User: The target is an AP2 domain-containing protein from Bacillota, with the sequence: MDLWNKEGIPHKGWKCIDIEDLAEGLDELDAEERKDYYETCEMCNHEGIRYVHIMEHPEYSEHLRVGCSCAERMEEDYVTPQLREKNLRKKFSRLKTFRKRTWVQNFNGNYMLKFKGYFITIMPSKYKKGEYGIIFRNKQYWKYESLEKAKRAAFDIIDEYLQQRPANGIYLPY

The starting minibinder is: DEEVYLDGDSVYIKYKGLALDLYFDVENGYVTVDIILNGYPIFEKKIKVKNEEEVKKVVEEYTKKFNELVKELEK

The two are predicted to dock like this:
Amino acid sequence: MDLWNKEGIPHKGWKCIDIEDLAEGLDELDAEERKDYYETCEMCNHEGIRYVHIMEHPEYSEHLRVGCSCAERMEEDYVTPQLREKNLRKKFSRLKTFRKRTWVQNFNGNYMLKFKGYFITIMPSKYKKGEYGIIFRNKQYWKYESLEKAKRAAFDIIDEYLQQRPANGIYLPY
Amino acid sequence: DEEVYLDGDSVYIKYKGLALDLYFDVENGYVTVDIILNGYPIFEKKIKVKNEEEVKKVVEEYTKKFNELVKELEK
Repeated sequence: MDLWNKEGIPHKGWKCIDIEDLAEGLDELDAEERKDYYETCEMCNHEGIRYVHIMEHPEYSEHLRVGCSCAERMEEDYVTPQLREKNLRKKFSRLKTFRKRTWVQNFNGNYMLKFKGYFITIMPSKYKKGEYGIIFRNKQYWKYESLEKAKRAAFDIIDEYLQQRPANGIYLPY
Repeated sequence: DEEVYLDGDSVYIKYKGLALDLYFDVENGYVTVDIILNGYPIFEKKIKVKNEEEVKKVVEEYTKKFNELVKELEK
């Protein structure tokens, strides 16, 4: 029985608070293997949901994890959920190209990369074995458990900074 | 041969240890041009652009210059 037909469940007035791509980090798996990680929409019970919209309502005590179609109905917005998925696909396209760049390890053991005009540095901890830190625009971020995790976090940090800046009115042909 | 990667706001072209990294900085109205050798940035230029046509001109100019550089390295 789905929640659309259950008493006491609001049908409208939901707000999306996050989106997840359940195929993230699964590039090594084939399509059949990736399906094992997909979820069932908690609102309508549709199986095989790759992009999960996480929904909140003031009159419901739990978050719901739903597919795009249910998110549209719950938000009463038939555009924004599709854009969230599109933007997430674009982000992972940018991650894929980020990974093609070459990090350089300096004499002091730090790793450096210039990406989209900005320098970002990964520092092995001198005090705690196996810990890494990141410096970006004079801010430090610590407690990464491996170089691979630090490189992924470095992407998230620089990409979030670049994507949140307002457009200046120039249309780019990409 | 050359490897080309696109991500919606950048063009990244690799040939062996040489790379061209073009970034379309929408916020500031620039195209950032970086030439990279073995991971080391050896050239950077920021070119102010007013519109899509100027962006295309920068991309065409620097892609052409990069390909000329690649040809010189093959000699």

Expert: Every structure and every effect on binding described here is computed, not measured.

User: What does D25E/Y40E/E44R do? Binder D25 and E44 form salt bridges with target R165 and K114, respectively, and binder Y40 rests on target V104.

Expert: This mutant is a far poorer predicted binder than the starting design, which remains the incumbent. No reliable pose emerges. Plausibly R44 repels the lysine, and E40 makes a poor partner for a hydrophobic valine, but neither is tested alone.

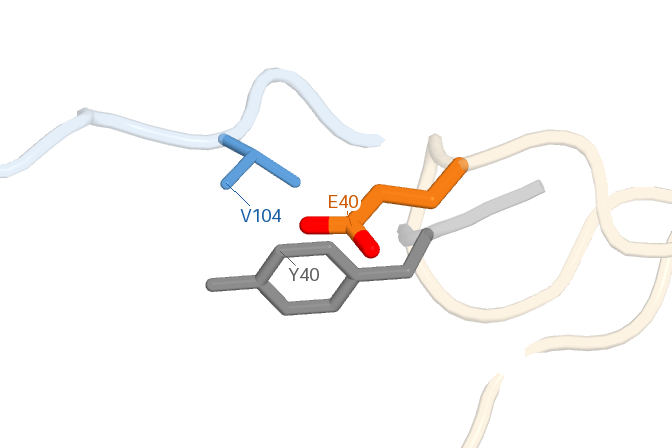
Y40E near target V104, with the old side chain gray, the new one orange and target residues blue. These views use one predicted model apiece and draw its polar contacts as dashes; the discussion ignores those that don't recur across predictions.

User: And Y23Q/E27I/K56R? Binder Y23 lies against target K116 and hydrogen-bonds to R165. Binder E27 makes a salt bridge with that arginine, and binder K56 touches target P173.

Expert: Expect a much weaker binder, with no dependable placement on the target. Removing both an aromatic ring and polar partners for R165 may be too much at once.

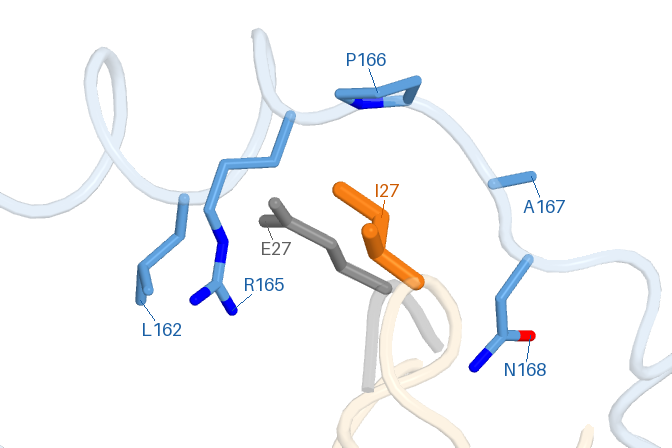
E27I beside target R165, P166 and A167.

User: What about V49I, where the binder's valine only grazes target I170?

Expert: Predicted binding is about unchanged, and the incumbent stays. I49 makes no lasting target contact, suggesting a peripheral position. Binder F24 and K56 lose touch with target L172 and P173, at no evident cost.

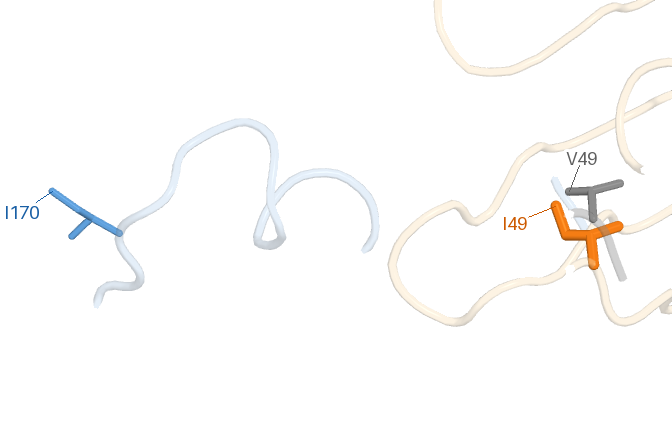
V49I and target I170.

User: How does D7R/D9R/K56R fare? Both aspartates form salt bridges with target K116, and D7 also touches target R94 and hydrogen-bonds to T97. Binder K56 meets target P173.

Expert: It is a far poorer predicted binder, and its pose is uncertain. The likely trouble is that two arginines now face a positively charged patch, though K56R could contribute.

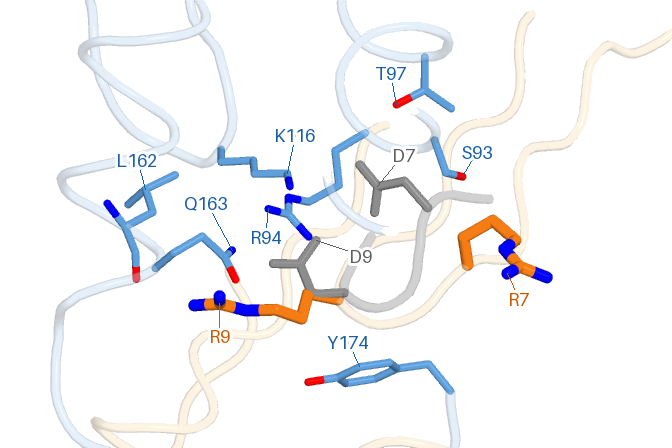
D7R and D9R near target R94, T97 and K116.

User: Take D7Y/E27D. Binder D7 engages target R94, T97 and K116, while binder E27 pairs with target R165.

Expert: The mutant is expected to bind far more weakly, and it cannot be placed with confidence. Tyrosine lacks the charge that paired with K116, and the shorter D27 may not reach R165. Either could matter.

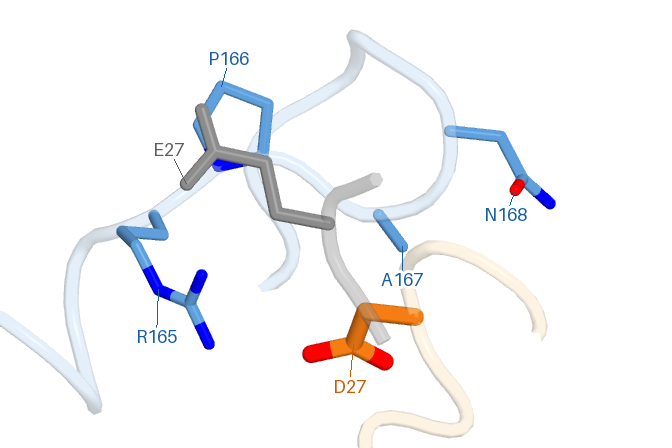
E27D beside target R165 and P166.

User: What happens with S10R? The binder's serine just brushes target R101 and K116.

Expert: This substitution alone gives a much poorer predicted binder, with no trustworthy pose. A long, positive side chain probably crowds and repels those basic neighbors, so even a lightly touching position can be restrictive.

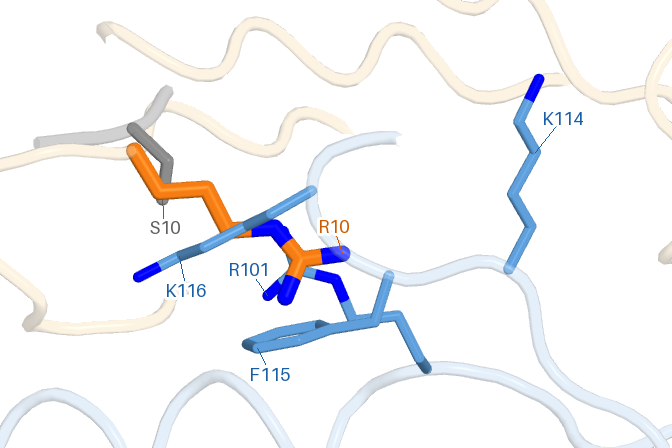
S10R near target R101 and K116.

User: And G8V/Y12V? Binder G8 skims target Y174, and binder Y12 lies against target K100 and R101.

Expert: A far weaker binder is predicted, without a settled pose. Valine may cover those long side chains less well than a ring, or its branching may strain the loop at position 8.

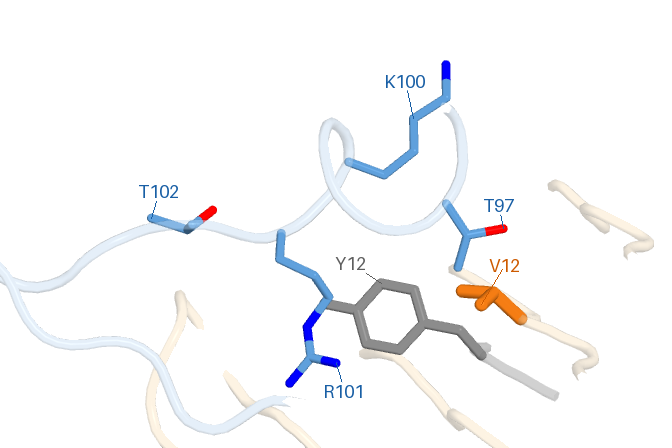
Y12V near target K100 and R101.

User: What of K14E/E27L? Binder K14 hydrogen-bonds to the backbone of target K100, and binder E27 has its salt bridge with target R165.

Expert: This is a poorer predicted binder. E14 hardly reaches K100, and L27 sits against R165 and P166 without a salt bridge. Binder Y12 also leaves K100, while binder Y23 picks up target L162. The loosened hold around K100 may explain the decline, but the substitutions are not separated.

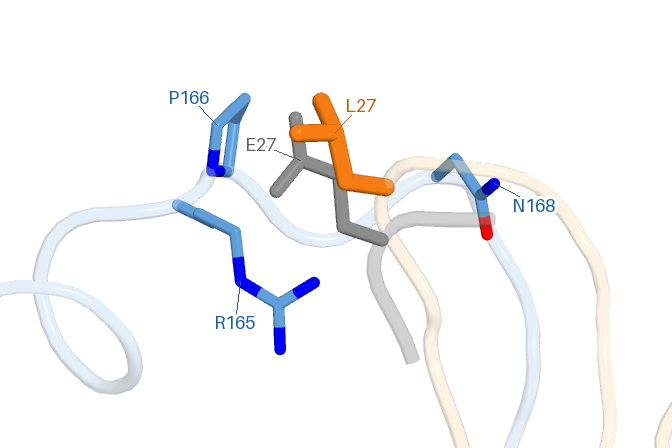
E27L beside target R165 and P166.

User: Consider D7Y/D25W/E27K. Binder D7 pairs with target K116, and the other two acids pair with target R165.

Expert: It is expected to be a much weaker binder, and no convincing pose appears. Stripping these acids and adding a lysine probably spoils the charge match with the target.

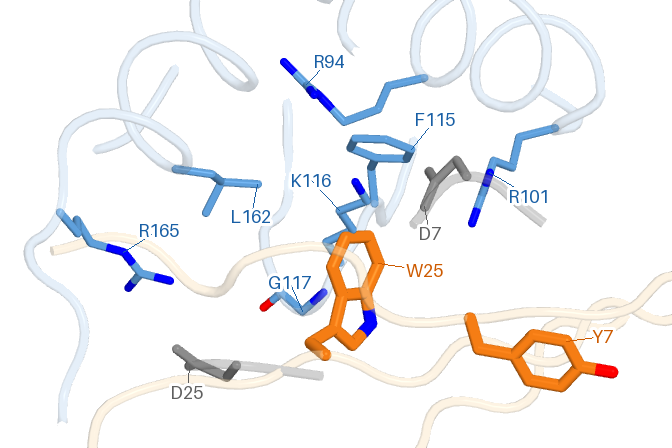
D7Y and D25W near target R94, K116 and R165.

User: What about E27Y alone, replacing the glutamate that lies along target R165 and pairs with its charge?

Expert: That is a better predicted binder, and it becomes the incumbent. Y27 lies against target R165, P166 and A167, with a hydrogen bond to N168 involving backbone. Broader coverage of this loop seems to outweigh the lost salt bridge, perhaps because binder D25 still offers R165 an acid.

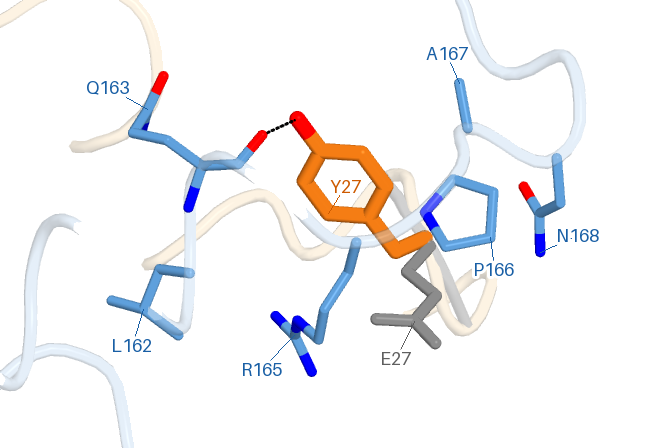
E27Y beside target R165, P166, A167 and N168.

User: With Y27 in place, how does G8E/D21E do? Binder G8 lightly touches target L172 and Y174, and binder D21 forms a salt bridge with target R101.

Expert: The mutant is expected to be a stronger binder and takes over as the incumbent. E8 lies against target K90 and R94, forming a salt bridge with the latter. E21 keeps the R101 bridge and also reaches target K116, hydrogen-bonding to its backbone. Added charge and reach apparently offset lost packing of binder F24, V26 and Y27 on target L172, I170 and R165, respectively. Neither substitution can be credited alone.

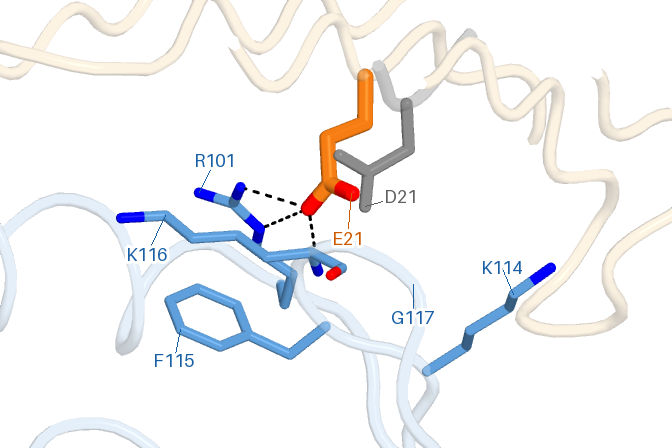
D21E near target R101 and K116.

User: And Y5L/S10D/G39L? Binder Y5 rests on target T97 and K100. Binder S10 grazes target T97, R101 and K116, and binder G39 grazes target T102 and V104.

Expert: Against the incumbent, it is a far poorer predicted binder, with no reliable pose. Losing the ring, crowding the glycine's space or placing an acid in a tight spot could each contribute.

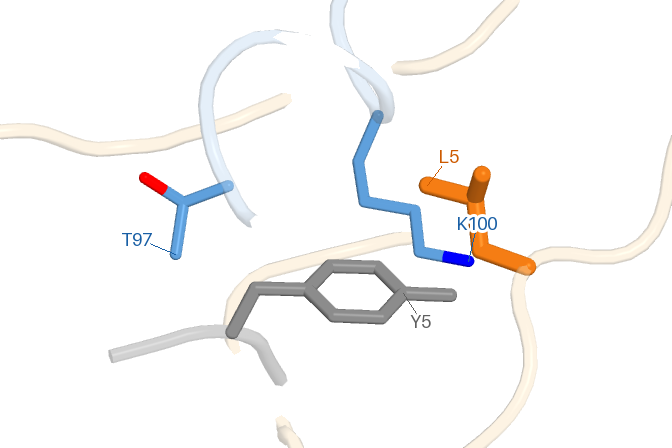
Y5L near target T97 and K100.

User: What does Y5D/Y23F do? Binder Y5 covers target T97 and K100, while binder Y23 touches target K116 and hydrogen-bonds to R165.

Expert: Expect a weaker binder. D5 keeps T97 and forms salt bridges with target K100 and R101. F23 touches target K116 and L162 but loses the hydrogen bond. Meanwhile, binder E8 trades target R94 for a salt bridge with K90, and binder Y12 leaves K100. The new charge pairs seem not to repay these losses.

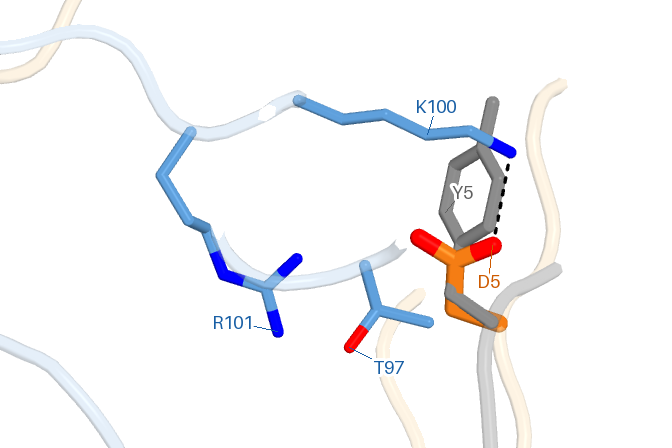
Y5D near target T97, K100 and R101.

User: How about Y23F/V55A? Binder Y23 has those contacts with target K116 and R165, and binder V55 has no regular target contact.

Expert: Predicted binding stays about level, so the incumbent stands. F23 still rests on K116, and A55 stays clear of the target. The hydroxyl's bond to R165 therefore looks dispensable.

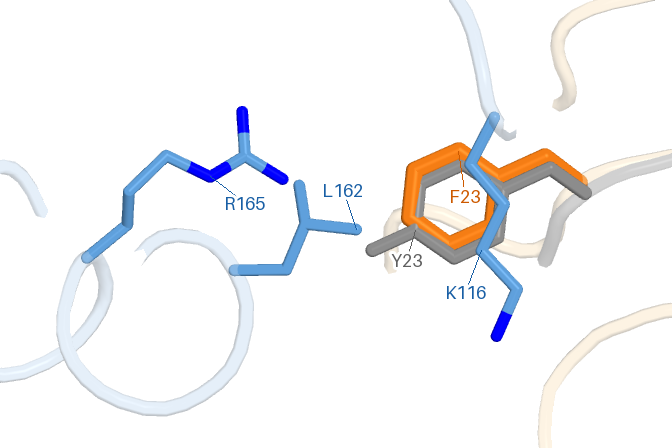
Y23F near target K116 and R165.

User: And Y5D by itself, replacing the ring on target T97 and K100?

Expert: It is a poorer predicted binder. D5 touches both residues and forms a salt bridge with K100, and binder V26 and Y27 regain target I170 and R165. But E8 again swaps target R94 for K90, and Y12 again leaves K100. The tyrosine probably helps seat its neighbors in a way that a small acid cannot.

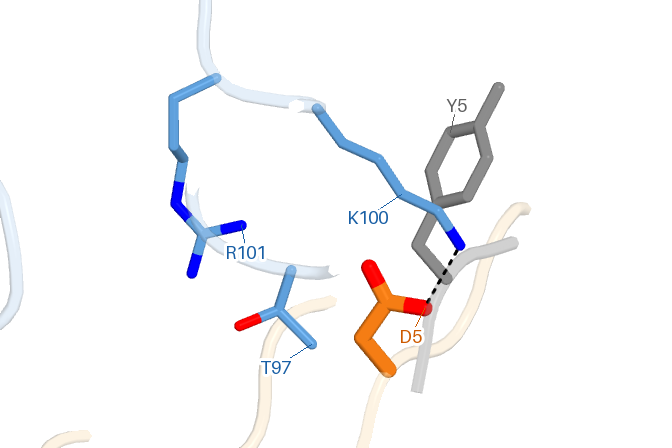
Y5D beside target T97, K100 and R101.

User: What about L6K/V26A/I36F? Binder L6 brushes target S93 and T97, while V26 and I36 have no steady target contact in the incumbent.

Expert: This mutant is expected to be a stronger binder and becomes the incumbent. A26 sits against target A167 and hydrogen-bonds through its backbone to N168. F36 rests on target K114, and binder Y27 returns to target R165. K6 only skims target S93, T97 and Y174. Alanine may let the loops approach more closely while the ring covers the lysine's hydrocarbon stem, though their shares are unknown.

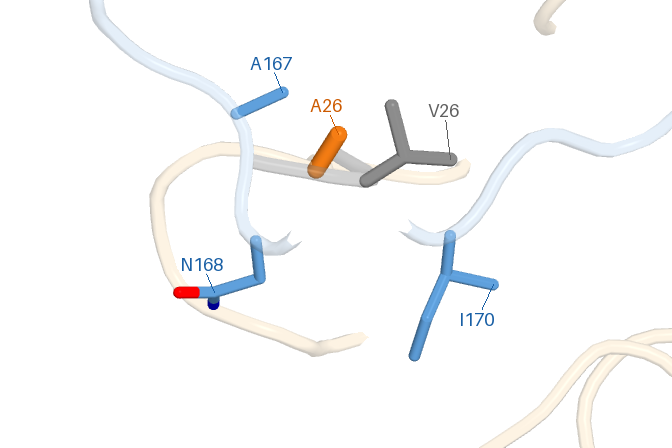
V26A beside target A167, N168 and I170.

User: Which design is best overall?

Expert: The one carrying L6K/G8E/D21E/V26A/E27Y/I36F, a far better predicted binder than the start, with a confidently modelled interface: DEEVYKDEDSVYIKYKGLALELYFDAYNGYVTVDIFLNGYPIFEKKIKVKNEEEVKKVVEEYTKKFNELVKELEK

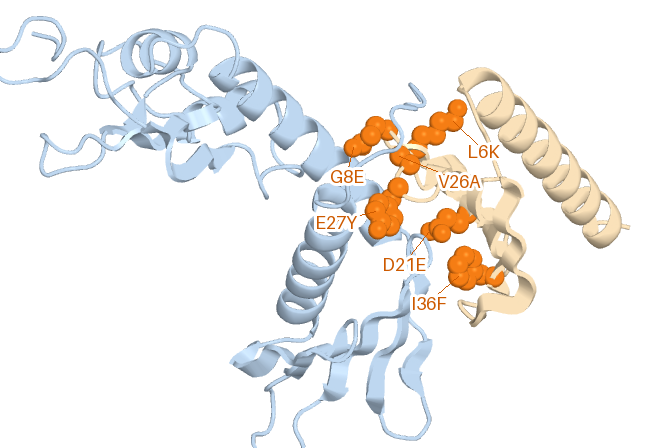
The final complex, with the target pale blue, the binder pale orange and side chains that differ from the start as orange spheres.

User: What does this target want from a binder?

Expert: The predictions favor acids facing its basic residues: binder D7 and D9 at target K116, E8 at R94, E21 at R101, D25 at R165, and D34 and E44 at K114.

They also favor rings lying along the target's surface: binder Y5 and Y12 around target K100, tyrosine or phenylalanine at 23 on K116, Y27 on R165 and P166, F36 on K114, and Y40 on V104. Binder K14 and a small residue at 26 supply hydrogen bonds to target K100 and N168. Positions 49 and 55 appear tolerant of modest changes. Most of these preferences rest on modelled contacts or combined substitutions, with Y5 and Y27 supported by single ones.

Avoid arginine at binder position 10, and be wary of replacing the acids with positive residues. Nor is an extra salt bridge always a predicted gain: tyrosine beats aspartate at 5 and glutamate at 27.